# Designing a minibinder against an actinomycete anti-anti-sigma regulatory factor

The target is an anti-anti-sigma regulatory factor from Actinomycetes.

Target sequence: MPADPTERSEAHAGKPALVMVLDEPLDLPALCAHLRRRLVETDAVQVICDVRRLTHPSTTTLDALARLQLTARRLGCRLWLHHPHPRLRALLELAGLSEVIPSKPP

Starting binder sequence: MKKEEKKEIALKLLGPILEANPDAVEQYVDAYEKLQSGSLSKKEKKKIKKKLKKTAKRFNKSLKGVREILLED

Folding the sequences together gives this model.
């Protein structure tokens, strides 16, 4: 028996930003394809990547996020990270990438 | 060289530079997380912040070119 059929149907395509919830493992080709598809379907000029579930990030995580950011920028879309775990914030700062892959203010 | 090829090349350098000093990276990340925990005295926080800034400065210097290329429009 399905538990919650109505909750998922309330997402609206008219929002000014596209939201993507990221979870490990990061499948970069699939994420890029999803981003391209959603941007064609909407007029969004921002994508917000909810990254709260990335609690054990690595250099591979940084590479994937940087490449996703480049894809978004090529498509004319500004990418923001939302809810980065302290460990992810640490890696971004250490790598000097906090300005390349900006975090959305709370 | 095309801007996109330049950025792809720069990204290929990110991992090797960080992975050349994996213990330093792990120590930085652990200390950063500890700083966010809220369990440290002001003196302990100041000492850790100073160490974090010094380490980040060294890595950022090594990655300056990579960062600048990735920020180009």

Every structure and binding outcome here is a computer prediction, not a measurement.

## 1. E8Q and F59W

The first candidate combines E8Q in binder helix 1 with F59W in helix 3, and it ranks far lower than the starting design, our baseline. Binder E8 forms a salt bridge with target R67, which neutral glutamine reduces to a hydrogen bond. W59 rests against target L94, as phenylalanine does, and binder E26 gains a salt bridge with target R87. The lost charge or the bulkier ring could be responsible, and neither substitution is kept.

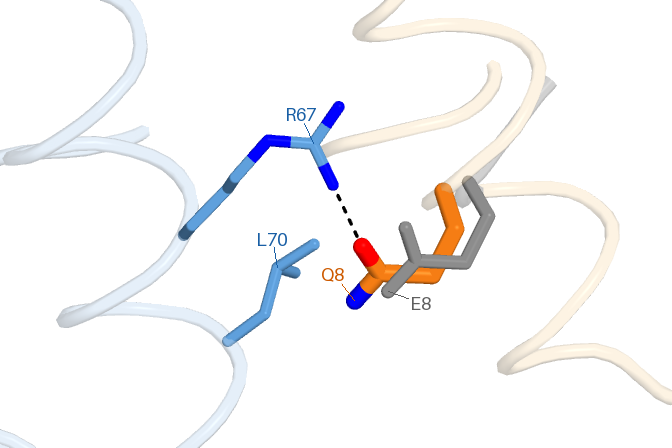
E8Q near target R67 and L70, with the old side chain in gray, the new one in orange and target residues in blue. These views use one predicted model apiece and draw its polar contacts as dashes; some don't hold up in repeat predictions, and the text doesn't count them.

## 2. L11W and F59W

Pairing L11W in helix 1 with F59W is predicted to be very harmful. In the baseline, binder L11 nestles against target A66, R67 and L70. The candidate cannot be placed reliably on the target, so its contacts are unknown. Two enlarged side chains may crowd the interface, although their separate effects cannot be judged.

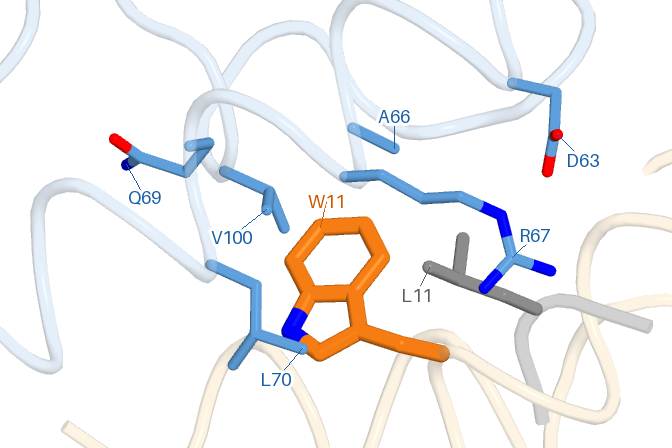
L11W among target D63, A66, R67, Q69, L70 and V100.

## 3. F59M

On its own, F59M ranks lower than the baseline. Methionine still meets target L94, while elsewhere binder L70 loses contact with the target's own L70. A flexible chain preserves the hydrophobic character of position 59, but probably fills the space less well than a flat, rigid ring.

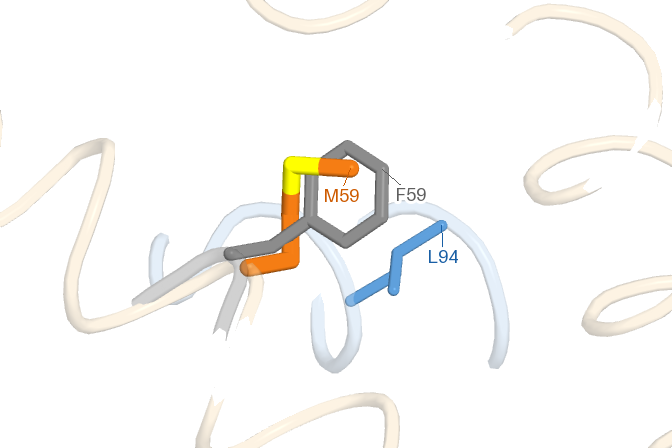
F59M beside target L94.

## 4. Y32Q and F59A

With Y32Q in helix 2 and F59A in helix 3, the design ranks far lower. Binder Y32 originally covers target P86, R89 and A90, and binder F59 lies against target L94. No dependable bound structure emerges for the candidate. Removing both aromatic rings plausibly strips away too much packing surface, but the loss cannot be assigned to either one.

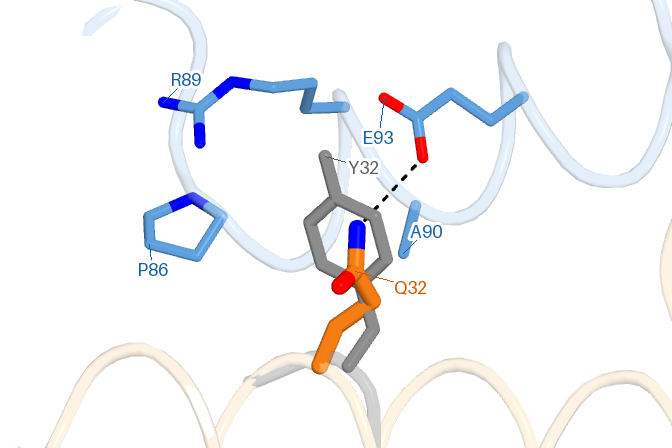
Y32Q near target P86, R89, A90 and E93.

## 5. F59V

The single substitution F59V is predicted to be strongly harmful. Valine retains contact with target L94, but the hydrogen bond from binder Q36 to target R89 disappears. Valine is short and branches close to the backbone, which generally suits helices poorly. It may leave a gap that lets the binder's helices shift.

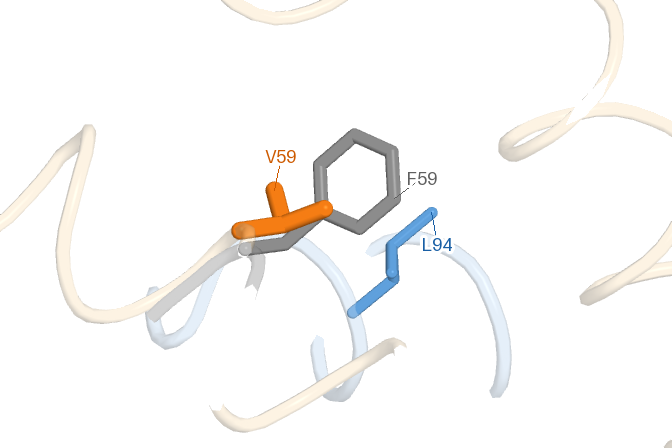
F59V next to target L94.

## 6. T55P and A56L

This candidate changes adjacent helix 3 residues, T55P and A56L, and ranks far below the baseline. Both positions only graze target L94 before and after, with the new leucine also brushing target E93. About a turn further along, binder N60 loses its hydrogen bonds to the backbone of target E93 and L94.

Proline lacks the amide hydrogen that helical bonding requires, so a distorted helix is a reasonable explanation. The larger leucine could also contribute.

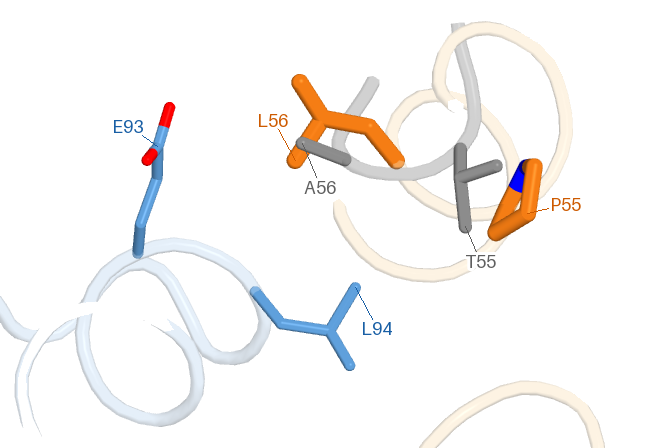
T55P and A56L near target E93 and L94.

## 7. Y32I

A much lower ranking follows from Y32I alone. Where tyrosine spans target P86, R89 and A90, isoleucine reaches only A90. Other contacts go too: binder V29 leaves target A90, and binder Q36 and N60 lose their hydrogen bonds to target R89 and the target E93 backbone, respectively. Hydrophobicity alone seems insufficient at position 32, where the ring's reach and breadth may help seat the whole helix.

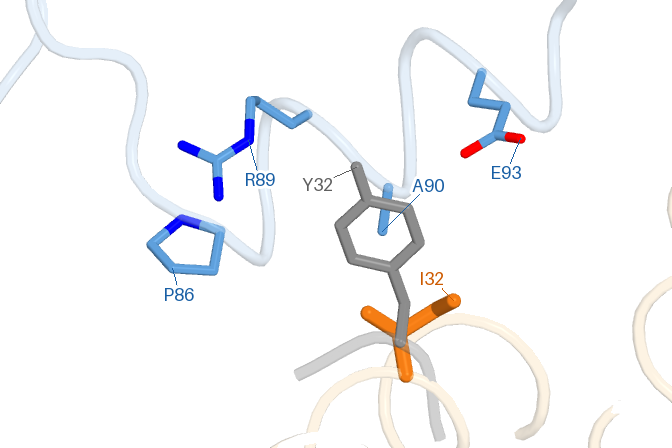
Y32I with target P86, R89, A90 and E93.

## 8. R67F

R67F, in binder helix 3, is predicted to be very harmful. The binder's arginine lies against G96 in a target loop, whereas the phenylalanine variant yields no trustworthy binding arrangement. Arginine makes no salt bridge to the target here, so the contacts do not readily explain so large a drop. Perhaps a flexible chain follows this loop better than a rigid ring.

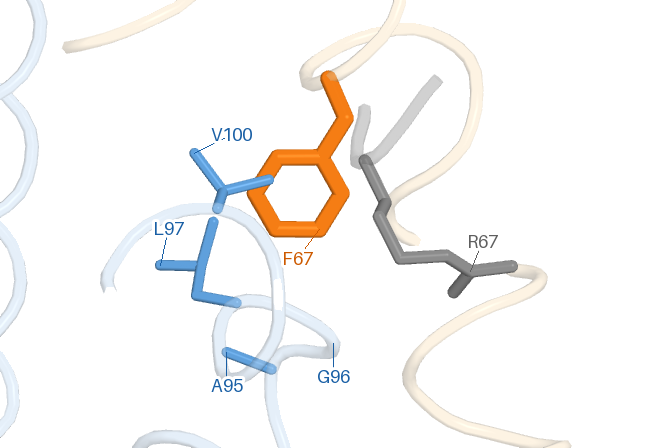
Binder R67F beside target A95, G96, L97 and V100.

## 9. K2S and F59M

Together, K2S in the binder's N-terminal loop and F59M rank lower than the baseline. Neither lysine nor serine at position 2 engages the target consistently, and M59 again touches target L94. The outcome resembles that of F59M alone, suggesting that K2S matters little. Binder L70 keeps its contacts this time, so the lost ring is the likelier common cause.

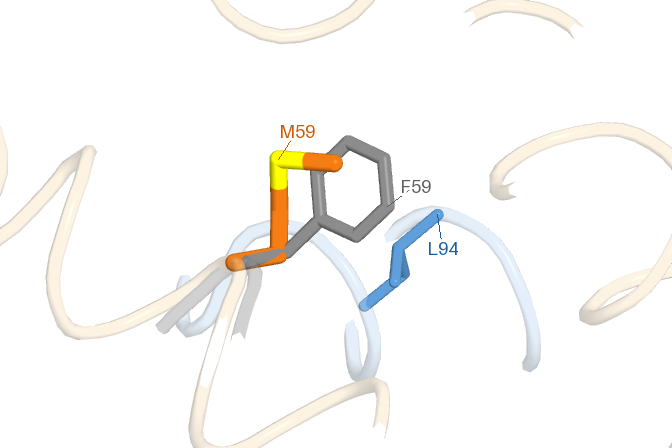
F59M alongside target L94.

## 10. V29D

The helix 2 substitution V29D ranks far lower. Binder V29 fits against target R87, A90 and L91, and with aspartate the binder's placement becomes uncertain. An acid near an arginine can look attractive, but the other two target residues are nonpolar. Stripping water from a carboxylate to bury it there probably costs more than any charge pairing returns.

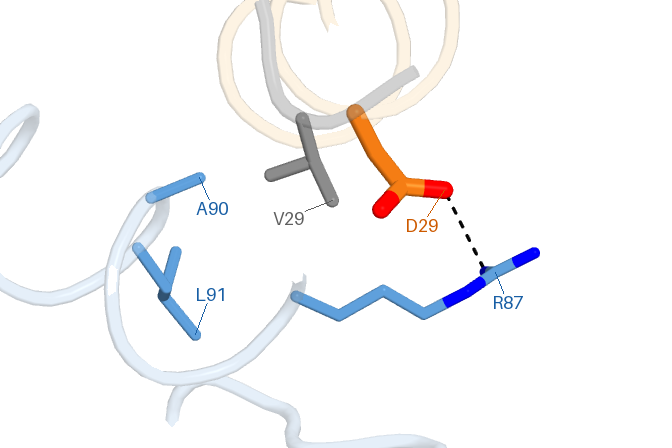
V29D among target R87, A90 and L91.

## 11. Y28R

Also in helix 2, Y28R is predicted to be severely harmful. Binder Y28 leans on target A90 and L94, while the arginine variant gives no complex reliable enough to inspect. The likely problem is that a charged group replaces an aromatic surface over a hydrophobic patch. The starting design is still the baseline.

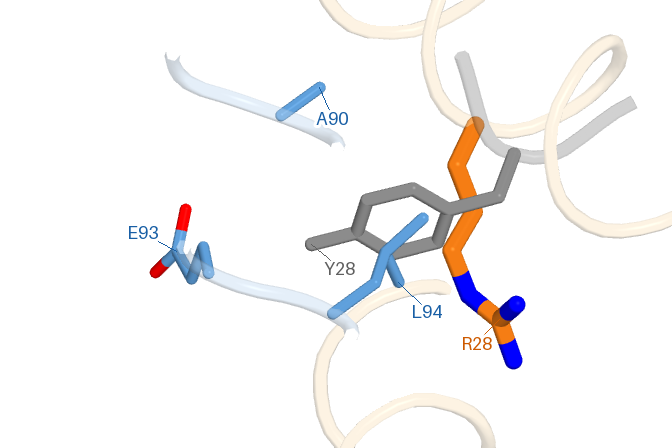
Y28R near target A90, E93 and L94.

## 12. F59L

With F59L, the candidate ranks much lower. Leucine maintains contact with target L94, yet losses appear on all three binder helices: L11 leaves target L70, Y32 leaves target P86, and N60 loses its hydrogen bond to the target E93 backbone. Even this conservative exchange may alter how the helices sit, which suggests that the shape of F59 matters beyond its direct contact.

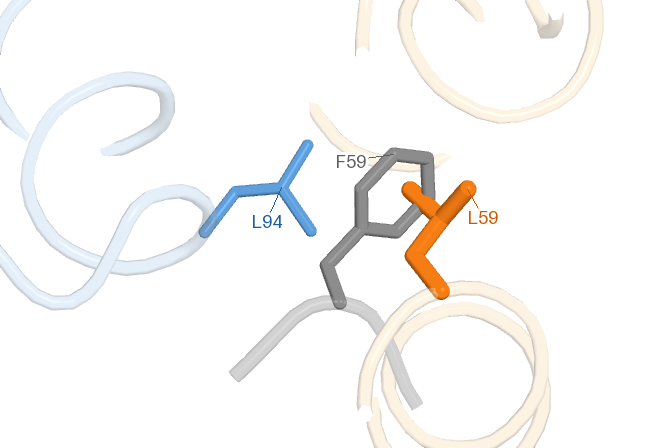
F59L beside target L94.

## 13. K7Q

K7Q, in helix 1, is predicted to be helpful. Binder K7 touches target L70 but holds its positive charge near target R73. Glutamine preserves that packing, removes the like-charge pairing and forms a hydrogen bond with target R74. Binder E4 loses its salt bridge to the same R74, apparently an affordable price.

A neutral amide can accept a hydrogen bond from arginine without repelling it, which probably suits this basic surface. The K7Q design becomes the baseline.

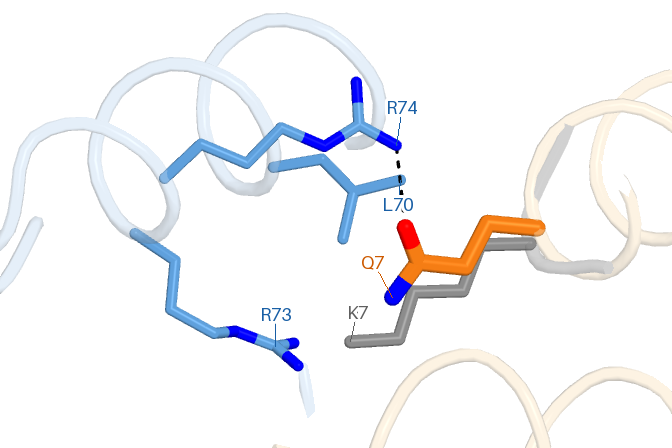
K7Q with target L70, R73 and R74.

## 14. F59L

Made on the baseline that now carries Q7, F59L ranks far lower. Contact with target L94 persists, and this time binder E19 loses its packing against target T59. The secondary losses differ from those in candidate 12 while the large penalty recurs, pointing to a poor fit of leucine at position 59 itself.

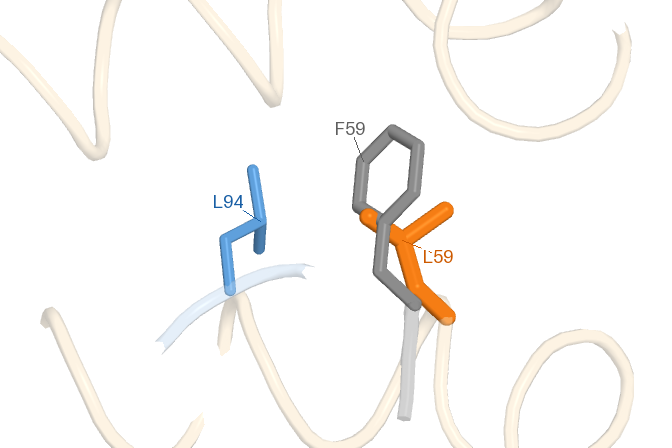
F59L next to target L94.

## 15. G15Q and L40A

Combining G15Q in helix 1 with L40A in a binder loop gives a candidate that ranks higher. Binder G15 has no side chain and makes no lasting contact. Glutamine reaches across to form hydrogen bonds with target T59 and T60, and lies against target T59 and D63. Binder position 40 has no persistent target contact as either leucine or alanine.

The amide complements the threonine hydroxyls, and glutamine also favors a helix more than glycine does. These are plausible contributions, but neither substitution is tested alone, so the gain belongs to the pair. Both join K7Q in the baseline.

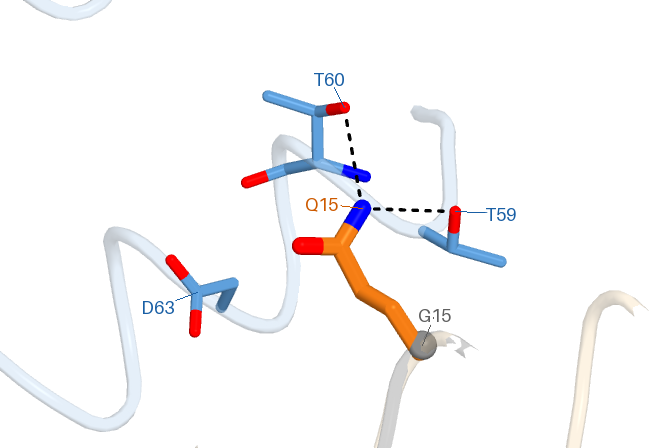
G15Q near target T59, T60 and D63.

## 16. E72Q

E72Q, in the binder's C-terminal loop, is predicted to be harmless, ranking about level with the baseline. Both glutamate and glutamine make a backbone hydrogen bond to target R73. A main-chain interaction does not need the side chain's charge, which may explain the tolerance. With no clear gain, the baseline keeps E72.

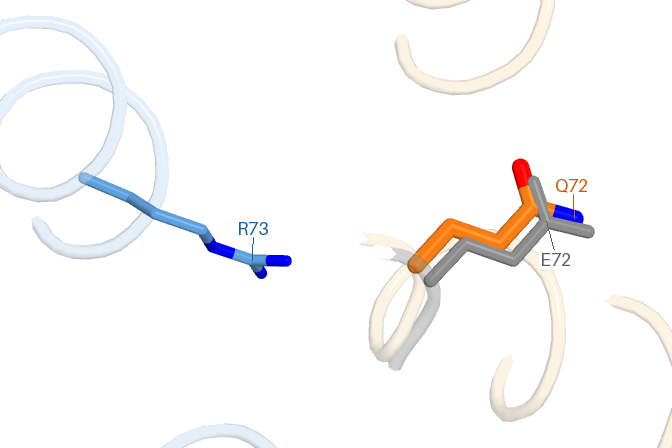
E72Q beside target R73.

## 17. L14Y and F59L

The candidate carrying L14Y in helix 1 and F59L ranks far lower. Binder L14 contacts target L97. Tyrosine keeps this contact, adds target L62 and D63, and forms a hydrogen bond to the D63 backbone. Binder L59 still meets target L94, and binder E8 gains a salt bridge with target R74.

Against these gains, binder Q7 loses its hydrogen bond to target R74, and binder Q15 loses those to target T59 and T60. Tyrosine may displace its neighbors, but F59L is already very harmful alone in the predictions, so the effect of L14Y remains unresolved. Neither is kept.

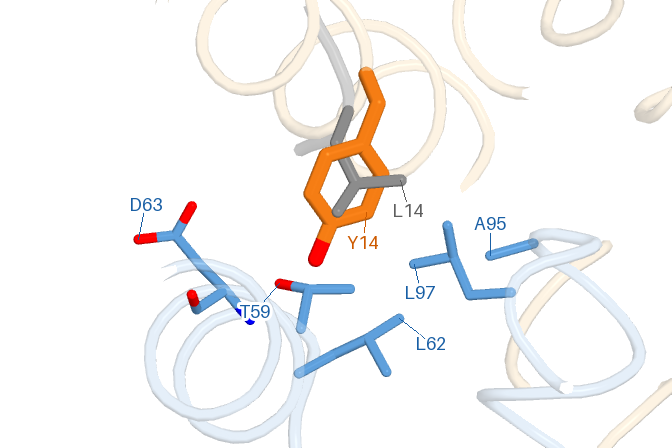
L14Y among target T59, L62, D63, A95 and L97.

## 18. Y32R

Y32R is predicted to be harmful and is not adopted. Arginine keeps contact with target A90 and forms a salt bridge with target E93, to which binder Y28 also gains a hydrogen bond. However, the tyrosine's packing against target P86 and R89 is gone, as is the bond from binder Q36 to target R89. The drop is smaller than for Y32I on the earlier baseline, so the new polar contacts may partly compensate for the missing ring.

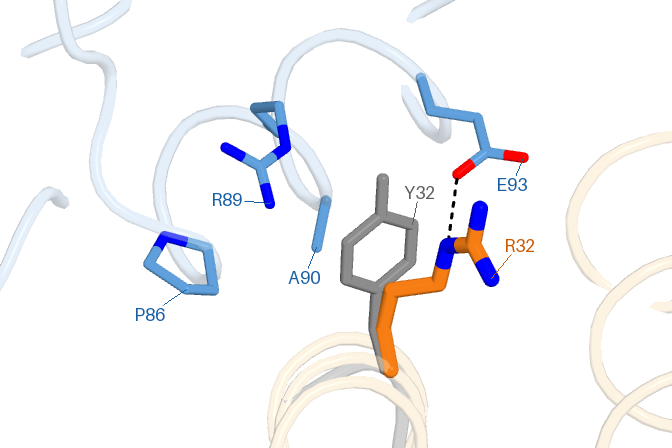
Y32R near target P86, R89, A90 and E93.

## The resulting design

The best design overall is candidate 15, which carries K7Q, G15Q and L40A. It ranks higher than the starting design, and its interface is predicted with confidence.

Final binder sequence: MKKEEKQEIALKLLQPILEANPDAVEQYVDAYEKLQSGSASKKEKKKIKKKLKKTAKRFNKSLKGVREILLED

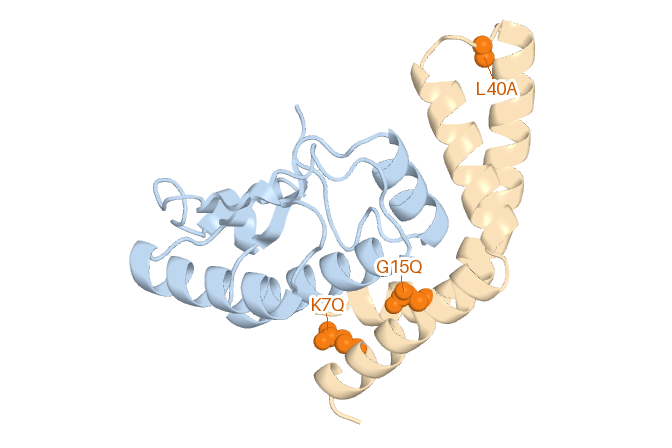
The whole final complex, with the target in pale blue, the binder in pale orange and the side chains changed by K7Q, G15Q and L40A as orange spheres.

## What this target wants from a binder

The predictions favor closely fitted hydrophobic side chains over the target helix that includes P86, A90, L91 and L94. On the binder, this means aromatic Y28 and Y32, small nonpolar V29, and F59, for which methionine, valine and leucine all rank lower. Binder L11, L14, L18, L63, L70 and L71 extend the modelled packing, though none is varied alone. Against target G96, binder R67 is preferred to phenylalanine.

Around this core, the predictions favor polar groups that complement the target. Neutral glutamine at binder position 7 suits target R73 and R74 better than lysine, and Q15, introduced together with A40, reaches target T59 and T60. Acidic residues meet the target's arginines: binder E8 pairs with target R67, and binder E26, D30 and E33 with target R87.

The predictions argue against charges at binder positions 28 and 29, a positive charge near target R73, and loss of the rings at binder positions 32 and 59. Tryptophan at 59 and proline within helix 3 also deserve caution, although each is tested only alongside another substitution.